User: The target is a nuclear transport factor 2 family protein from Actinomycetes.

Target sequence: MPDIDELARGYLASWNESDPAARRALVDALWTDDARYADPIVSADGRQAIEDVMATAQRRFPGLVYRPAGKVDAHRHAARLTWELAPPGGPAVIIGLAVLITARDRLHRVYGFLDPVPVPVPVPVALPVGVSTAVPATAPATVPTGTLHQELNVDP

Starting minibinder: MSRKERALREIEAALREIREFRREVRELRDRGGEFSESLSRYLEVIERAMAYFEDRYRQLLRQ

Predicted structure:
């Protein structure tokens, strides 16, 4: 059975797969039959619901691909995978983290998180150098209001 | 339809999907449920995705 690096690559490949039959085959091969995916917006129980979350993400972010952003960090049956959603060869549009829990050499539980783009950290003293000391960090990040949907919760 | 025209229509469709998603996440956040803070962070991510596609649209129009 694949090691954790192979599972993480397969995990991202399933989010990148646009053909529904091929995507479901990846989910069938990589996840346990009682697997669950969860994040703050959606909870998906079982392979079909998990594949549906992936399909929805594909519709919302056309032309973007999931790729790893650093090494998979793992111990025993748990792994942490940082990923990016980006145009091929381009800078990240979305950054996320997946906690992957394995059982029987497959993905059993996955917990997803999205990270805002890092806020420029203000220099602790007043700056002569032209960096804005924006205590409210406008680059990151916050546009409060909205509606629940599955796709933003897709981890790699 | 030309390659440029197809690309512009694809971006228009993505922006419609993302705007609808933003509206849905905003409404859920505004109900004040237990995930309101997480939904606010997700709205930030949605805004970045919208900005990316809006920039792509503007760049293609200039070509």
């Amino acid at each position: 059975m694949p090691d954790i690096d192979e599972l993480a690559r397969g995990y991202l490949a399933s989010w990148n797969e646009s053909d529904p039959a091929a995507r479901r085959a990846l989910v069938d091969a990589l996840w346990t039959d009682d697997a669950r995916y969860a994040d703050p917006i959606v909870s998906a129980d079982g392979r079909q619901a998990i594949e549906d979350v992936m399909a929805t993400a594909q519709r919302r972010f056309p032309g973007l691909v999931y790729r790893p952003a650093g090494k998979v960090d793992a111990h025993r049956h748990a792994a942490r995978l940082t990923w990016e959603l980006a145009p091929p060869g381009g800078p990240a549009v979305i950054i996320g983290l997946a906690v992957l829990i394995t059982a029987r050499d497959r993905l059993h539980r996955v917990y997803g998180f999205l990270d805002p783009v890092p806020v420029p950290v203000p220099v602790p003293v007043a700056l002569p150098v032209g960096v804005s000391t924006a205590v409210p960090a406008t680059a990151p990040a916050t546009v409060p209001t909205g509606t629940l949907h599955q796709e933003l919760n897709v981890d790699p | 339809m030309s390659r440029k025209e197809r690309a512009l229509r694809e971006i228009e469709a993505a922006l419609r999907e993302i705007r609808e998603f933003r509206r849905e996440v905003r409404e859920l956040r505004d109900r004040g449920g237990e995930f309101s803070e997480s939904l606010s962070r997700y709205l930030e991510v949605i805004e970045r995705a919208m900005a990316y596609f809006e920039d792509r649209y503007r760049q293609l129009l200039r070509q």

Advisor: All structures and effects on binding here are computed estimates, untested by experiment.

User: Does Y42R/E44K in the binder reduce its hold on the target?

Advisor: Yes, the predicted hold is greatly reduced, so the starting design remains the parent. Binder Tyr42 lies against the target's Pro40, Ile41 and Leu114, while Glu44 only grazes target Pro116. The mutant has no reliable pose. A charged arginine probably suits that nonpolar patch poorly, though the lysine may contribute.

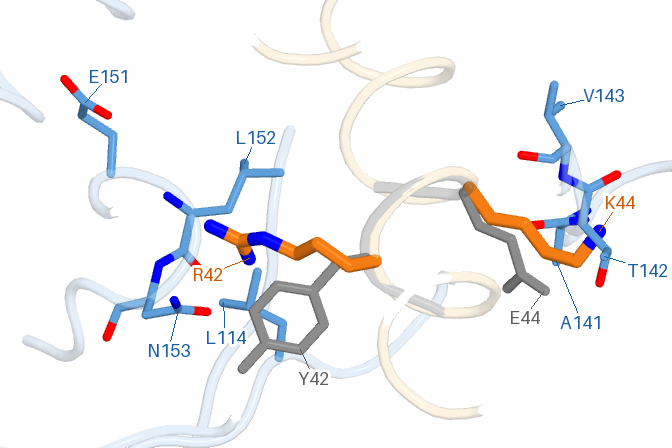
Y42R/E44K near target Leu114 and Glu151, with old side chains gray, new ones orange and target residues blue. Dashes in these pictures mark polar contacts in a single prediction; only those that persist from model to model count as bonds in the text.

User: Is E17D/E27I/Y52A neutral for binding?

Advisor: No, it is predicted to be very detrimental, and the parent stays. Binder Glu17 rests on target Arg60, Glu27 has no stable partner, and Tyr52 covers the target's Leu64, Pro87 and Val93. The mutant cannot be placed confidently, plausibly because alanine leaves that hydrophobic surface bare.

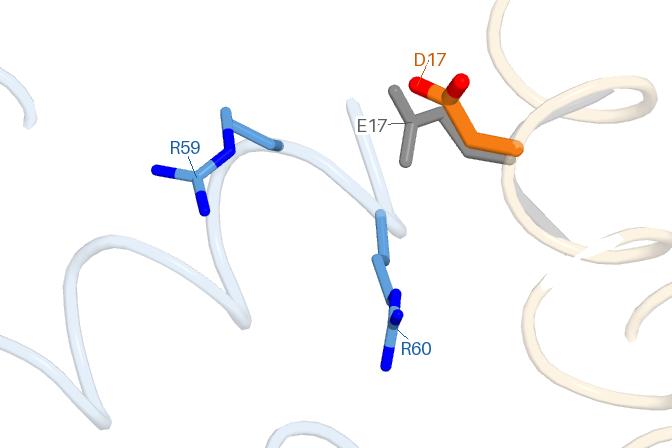
E17D beside target Arg59 and Arg60.

User: Is R26D/R29G likely to make the binder stickier?

Advisor: No, it is expected to be less sticky and is dropped. Neither arginine steadily touches the target, so contacts don't explain the loss or the uncertain pose. Glycine may destabilize the binder's first helix.

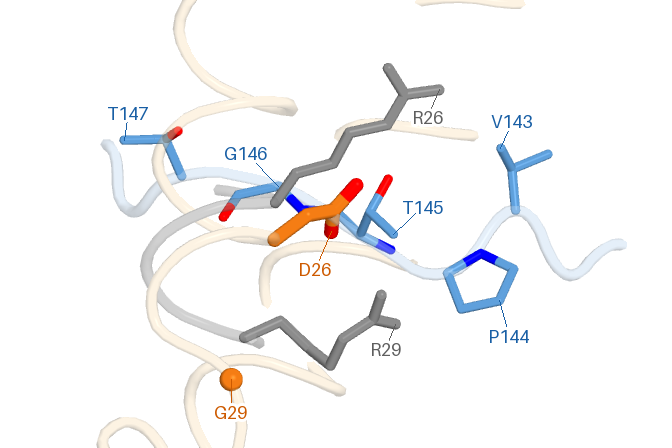
R26D/R29G with target Val143 through Thr147.

User: Can R26N/E27A/F53M out-bind the parent?

Advisor: No, the prediction is a tie, so the parent is kept. Binder positions 26 and 27 still lack stable contacts. Phe53 sits on the target's Phe61 and Leu64, whereas Met53 meets target Pro62 in a shifted pose. A new hydrogen bond from binder Arg56 to that proline's backbone may help compensate.

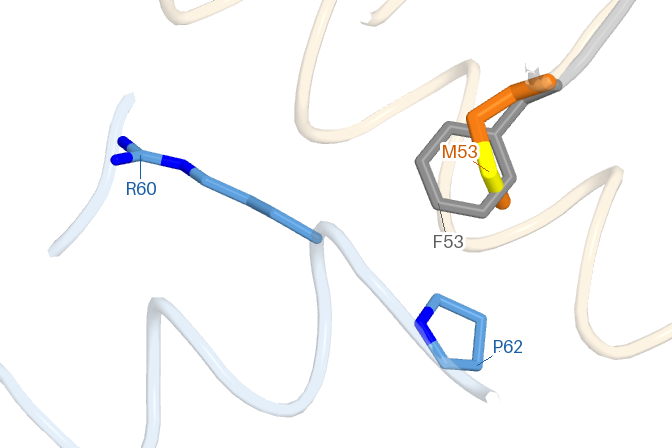
F53M beside target Arg60 and Pro62.

User: Does F21W/R48V weaken the hold?

Advisor: No, the modeled hold becomes much firmer, and this mutant becomes the parent. On the first helix, Trp21 keeps phenylalanine's contact with target Arg60 and adds Phe61, which binder Ile18 leaves as the pose shifts. On the second, Val48 settles against the target's Val93 and Val117, which arginine only brushed. Both add nonpolar packing, so either could be responsible.

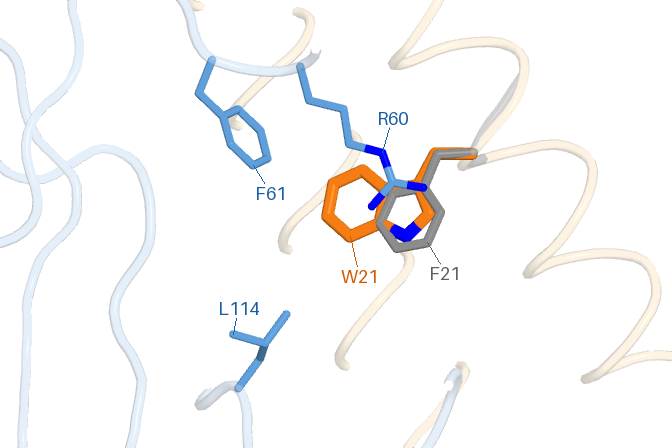
F21W with target Arg60, Phe61 and Leu114.

User: Is V48W/F53Q a neutral change?

Advisor: No, it is computed to be detrimental and is discarded. Trp48 trades target Val93 for Val119 while keeping Val117. Gln53 hydrogen-bonds to the backbone of target Pro62 but gives up Phe61 and Leu64. The polar bond may not repay the lost hydrophobic packing.

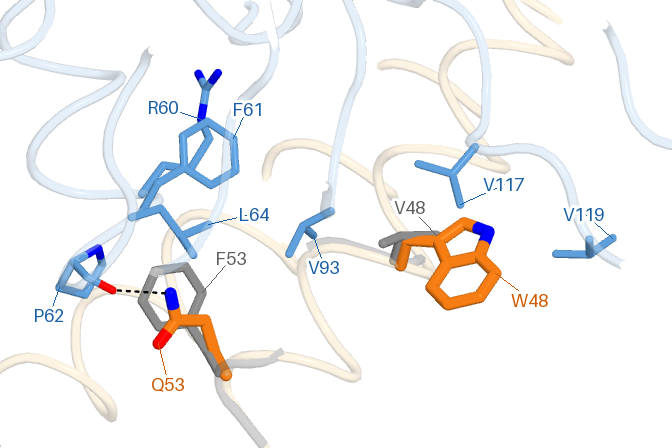
V48W/F53Q with target Phe61, Pro62, Leu64, Val93, Val117 and Val119.

User: Should R41M/Y52V make the binder stickier?

Advisor: No, it is predicted to be far less sticky, and the parent stands. Binder Arg41 leans on target Pro116, and Tyr52 on the target's Leu64, Pro87 and Val93. No dependable pose emerges for the mutant. Valine is hydrophobic, but probably too short to stand in for the ring.

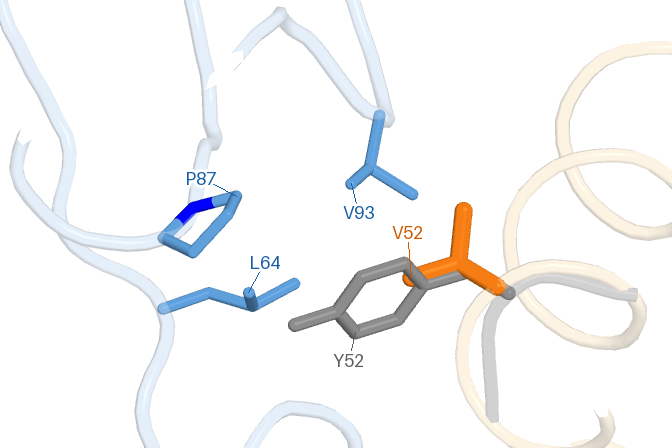
Y52V with target Leu64, Pro87 and Val93.

User: Can E24F/F53Y bind better than the parent?

Advisor: No, they tie in the predictions, and neither replacement is kept. Phe24 reaches target Ile41, where glutamate had no steady contact. Tyr53 retains phenylalanine's packing and adds hydrogen bonds to the backbone of target Phe61 and Pro62. The binder adopts a different pose, however, and the extra contacts bring no net gain.

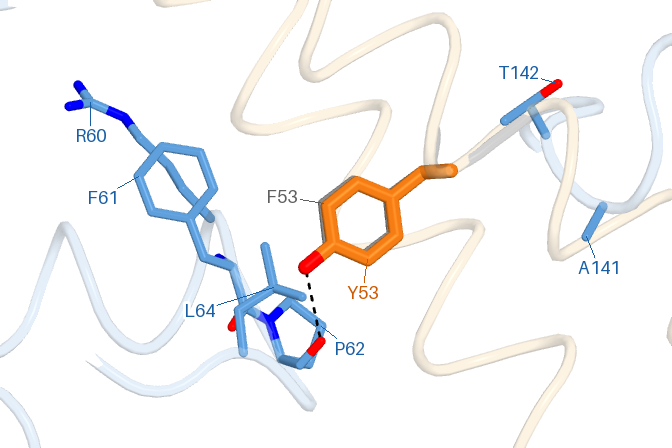
F53Y with target Arg60, Phe61, Pro62 and Leu64.

User: Does I18K/Y52E loosen the binder's grip?

Advisor: Yes, the predicted grip is much looser, so the parent is unchanged. Binder Ile18 only skims target Arg60, but replacing Tyr52 puts a charge where a ring covered nonpolar side chains. That mismatch is the likelier cause, although the mutant's pose is unresolved.

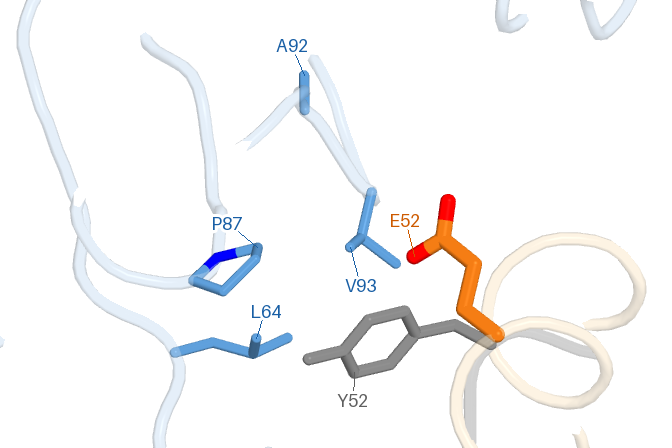
Y52E with target Leu64, Pro87, Ala92 and Val93.

User: Is W21Q/Y42L/V45F neutral as far as binding goes?

Advisor: No, it is modeled as highly detrimental and is set aside. It removes the binder rings that meet the target's Arg60 and Phe61 and its Pro40, Ile41 and Leu114. It also enlarges Val45, which fits against target Ile94 and Leu114. Without a reliable pose, lost packing and crowding are both plausible.

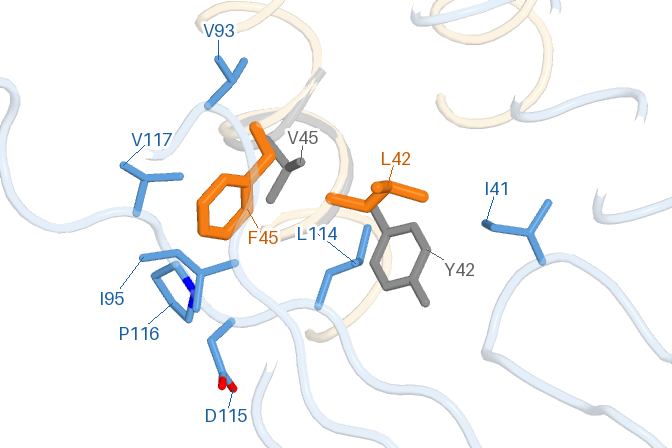
Y42L/V45F with target Ile41, Val93 and Leu114 through Val117.

User: Is V48N/D55A likely to be stickier?

Advisor: Yes, it is predicted to be stickier and takes over as parent. Asn48 gives up valine's packing on target Val93 and Val117 and just brushes Pro116, while binder Glu44 settles onto that proline as the pose shifts. Position 55 has no steady contact either way. The contacts explain little, though alanine favors a helix more than aspartate does.

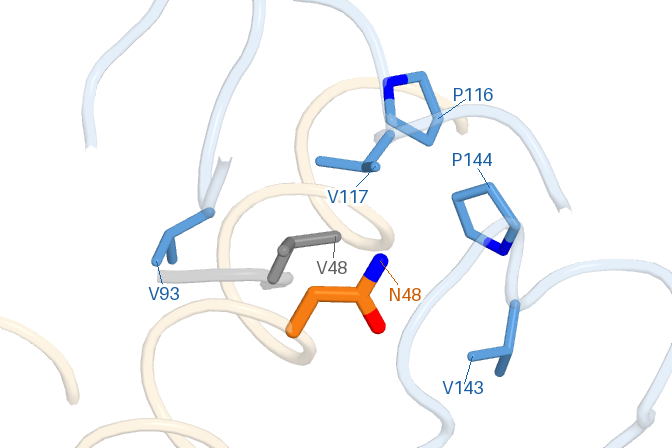
V48N with target Val93, Pro116 and Val117.

User: Can E44Y/Y52M/R58M out-bind this parent?

Advisor: No, it is computed to fall far short and is dropped. In the parent, Glu44 touches target Pro116, Arg58 grazes target Gln150, and Tyr52 occupies its usual patch. The mutant has no trustworthy pose. Flexible methionine may be a poor substitute for a flat ring, though the other replacements could matter too.

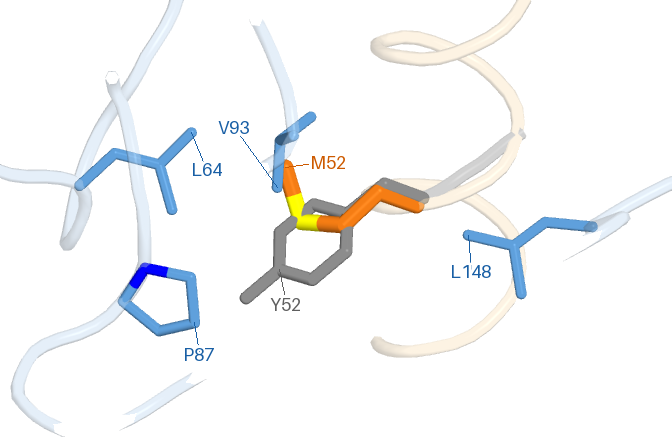
Y52M with target Leu64, Pro87, Val93 and Leu148.

User: Does R16V/L28A/F35L reduce the hold?

Advisor: No, the predicted hold becomes firmer, making this the parent. Val16 loses arginine's faint touch on target Pro156, Ala28 skims target Ile41 as leucine did, and Leu35 newly brushes target Pro40. The benefit may be indirect: in the shifted pose, binder Leu39 meets target Ile41, and binder Asn48 hydrogen-bonds to the target's Val93 backbone and rests on its Pro120.

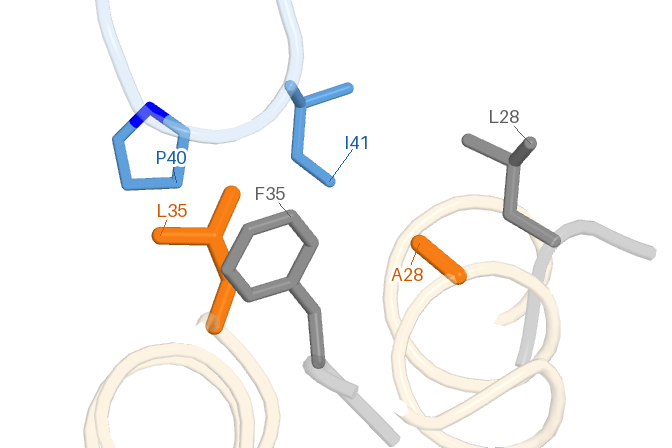
L28A/F35L beside target Pro40 and Ile41.

User: Is V25A/Q59E a neutral change?

Advisor: Yes, it is predicted to be neutral, so the parent stays. Ala25 touches target Ile41 as valine did, and binder position 59 remains without a steady partner. Binder Leu39 and Tyr42 gain packing on target Pro40 and Ile41, respectively, perhaps offsetting Asn48's lost bonds to the target's Val93 and Val121 backbone.

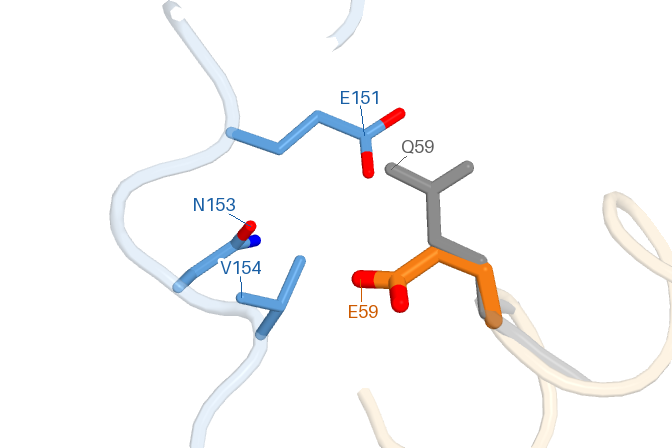
Q59E with target Glu151, Asn153 and Val154.

User: Would Y42F/E47Y/E54Q make the binder stickier?

Advisor: No, it is expected to be less sticky and is not kept. Phe42 retains target Pro40 and Leu114 and adds Asp39 and Ile41, while position 47 still makes no stable contact. Gln54 loses glutamate's packing on target Leu148, and binder Asn48 loses its backbone bonds. Those losses may outweigh the gains.

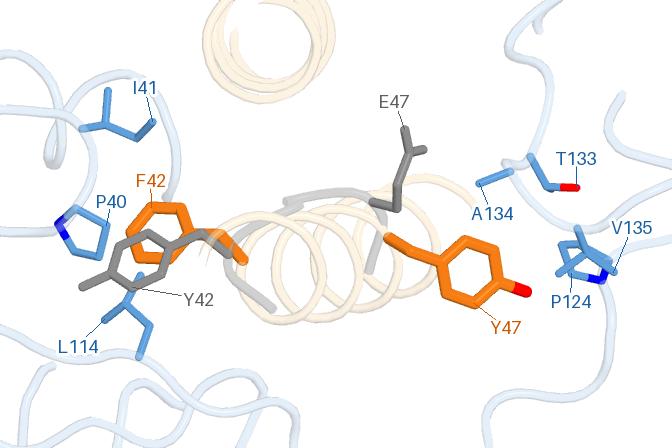
Y42F/E47Y with target Pro40, Ile41, Leu114 and Pro124.

User: Can I18L/E24Q/V25A beat the parent?

Advisor: No, modeled binding is about equal, and the parent remains. Each replacement keeps its target partners: Leu18 lies on Arg60, Ala25 on Ile41, and Gln24 lightly touches both. Elsewhere, added packing by binder Tyr42 may balance the loss of Asn48's hydrogen bonds.

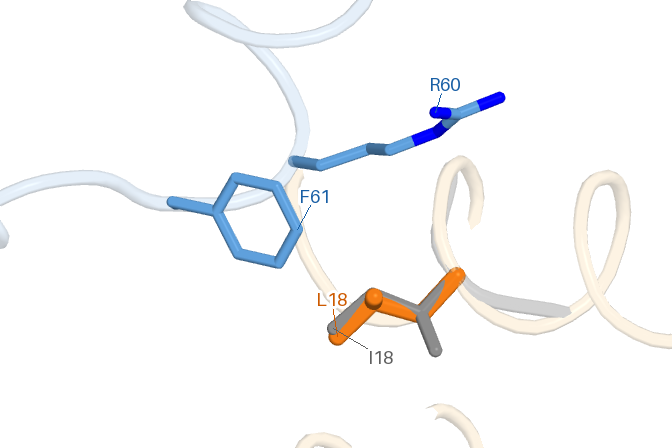
I18L beside target Arg60 and Phe61.

User: Does V16E/A49M weaken the grip?

Advisor: Yes, the computed grip is far weaker, and the mutant is discarded. Binder position 16 has no steady contact either way. Ala49 lightly touches the target's Phe61, Val93 and Ile94, whereas Met49 presses on these and Leu64. Its bulk may wedge the helix out of place, since the pose shifts and binder Asn48 loses its backbone bonds.

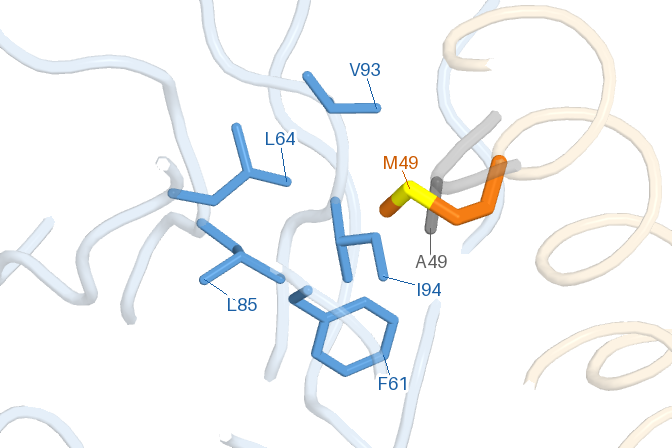
A49M with target Phe61, Leu64, Leu85, Val93 and Ile94.

User: Is S38F/V45Y neutral for binding?

Advisor: No, it is predicted to be strongly detrimental, and the parent is retained. Phe38 covers target Pro40, Phe113 and Leu114, where serine just grazed Pro40. Tyr45 gains target Val117 and a bond to the Asp115 backbone but leaves Ile94. Binder Leu39, Tyr42 and Glu44 all lose contacts, suggesting that the larger rings displace the helix.

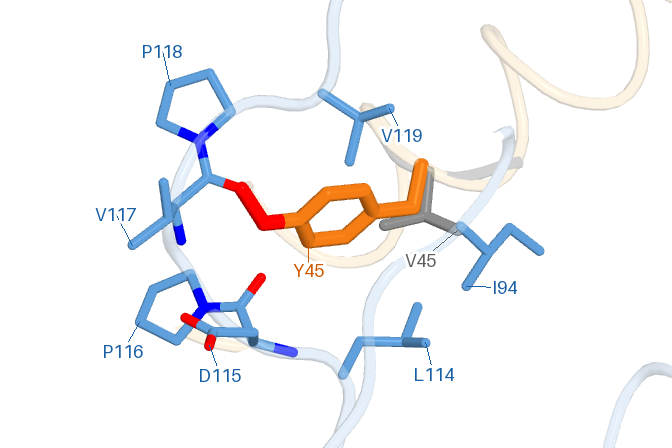
V45Y with target Ile94 and Leu114 through Val119.

User: Which design is best overall?

Advisor: The one carrying R16V/F21W/L28A/F35L/R48N/D55A. It has a confidently modeled interface and is predicted to bind far better than the start.

Final sequence: MSRKERALREIEAALVEIREWRREVREARDRGGELSESLSRYLEVIENAMAYFEARYRQLLRQ

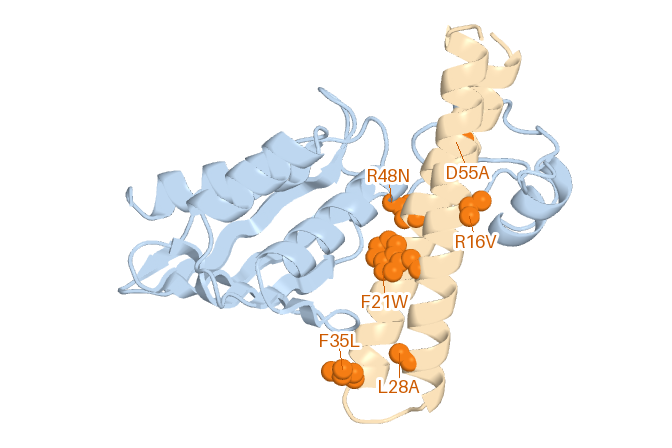
The final complex, with the target pale blue, the binder pale orange and side chains that differ from the start as orange spheres.

User: What does this target want from a binder?

Advisor: The predictions favor aromatic rings on its largely nonpolar patches: binder Trp21 on target Arg60, Phe61 and Leu114, Tyr42 on target Pro40 and Leu114, and Tyr52 on target Leu64, Pro87, Val93 and Val121. Every mutant lacking Tyr52 fares far worse. Binder Phe53 covers target Phe61, Pro62 and Leu64, with methionine or tyrosine apparently tolerated.

Between these rings, the predictions favor small side chains, Val45 and Ala49, along with Asn48, whose amide can bond to the target's backbone. They disfavor bulk at binder positions 45 and 49 and charge at 42 and 52, and extra contacts alone do not ensure a gain. Because the replacements all come in groups, each positional preference remains an inference.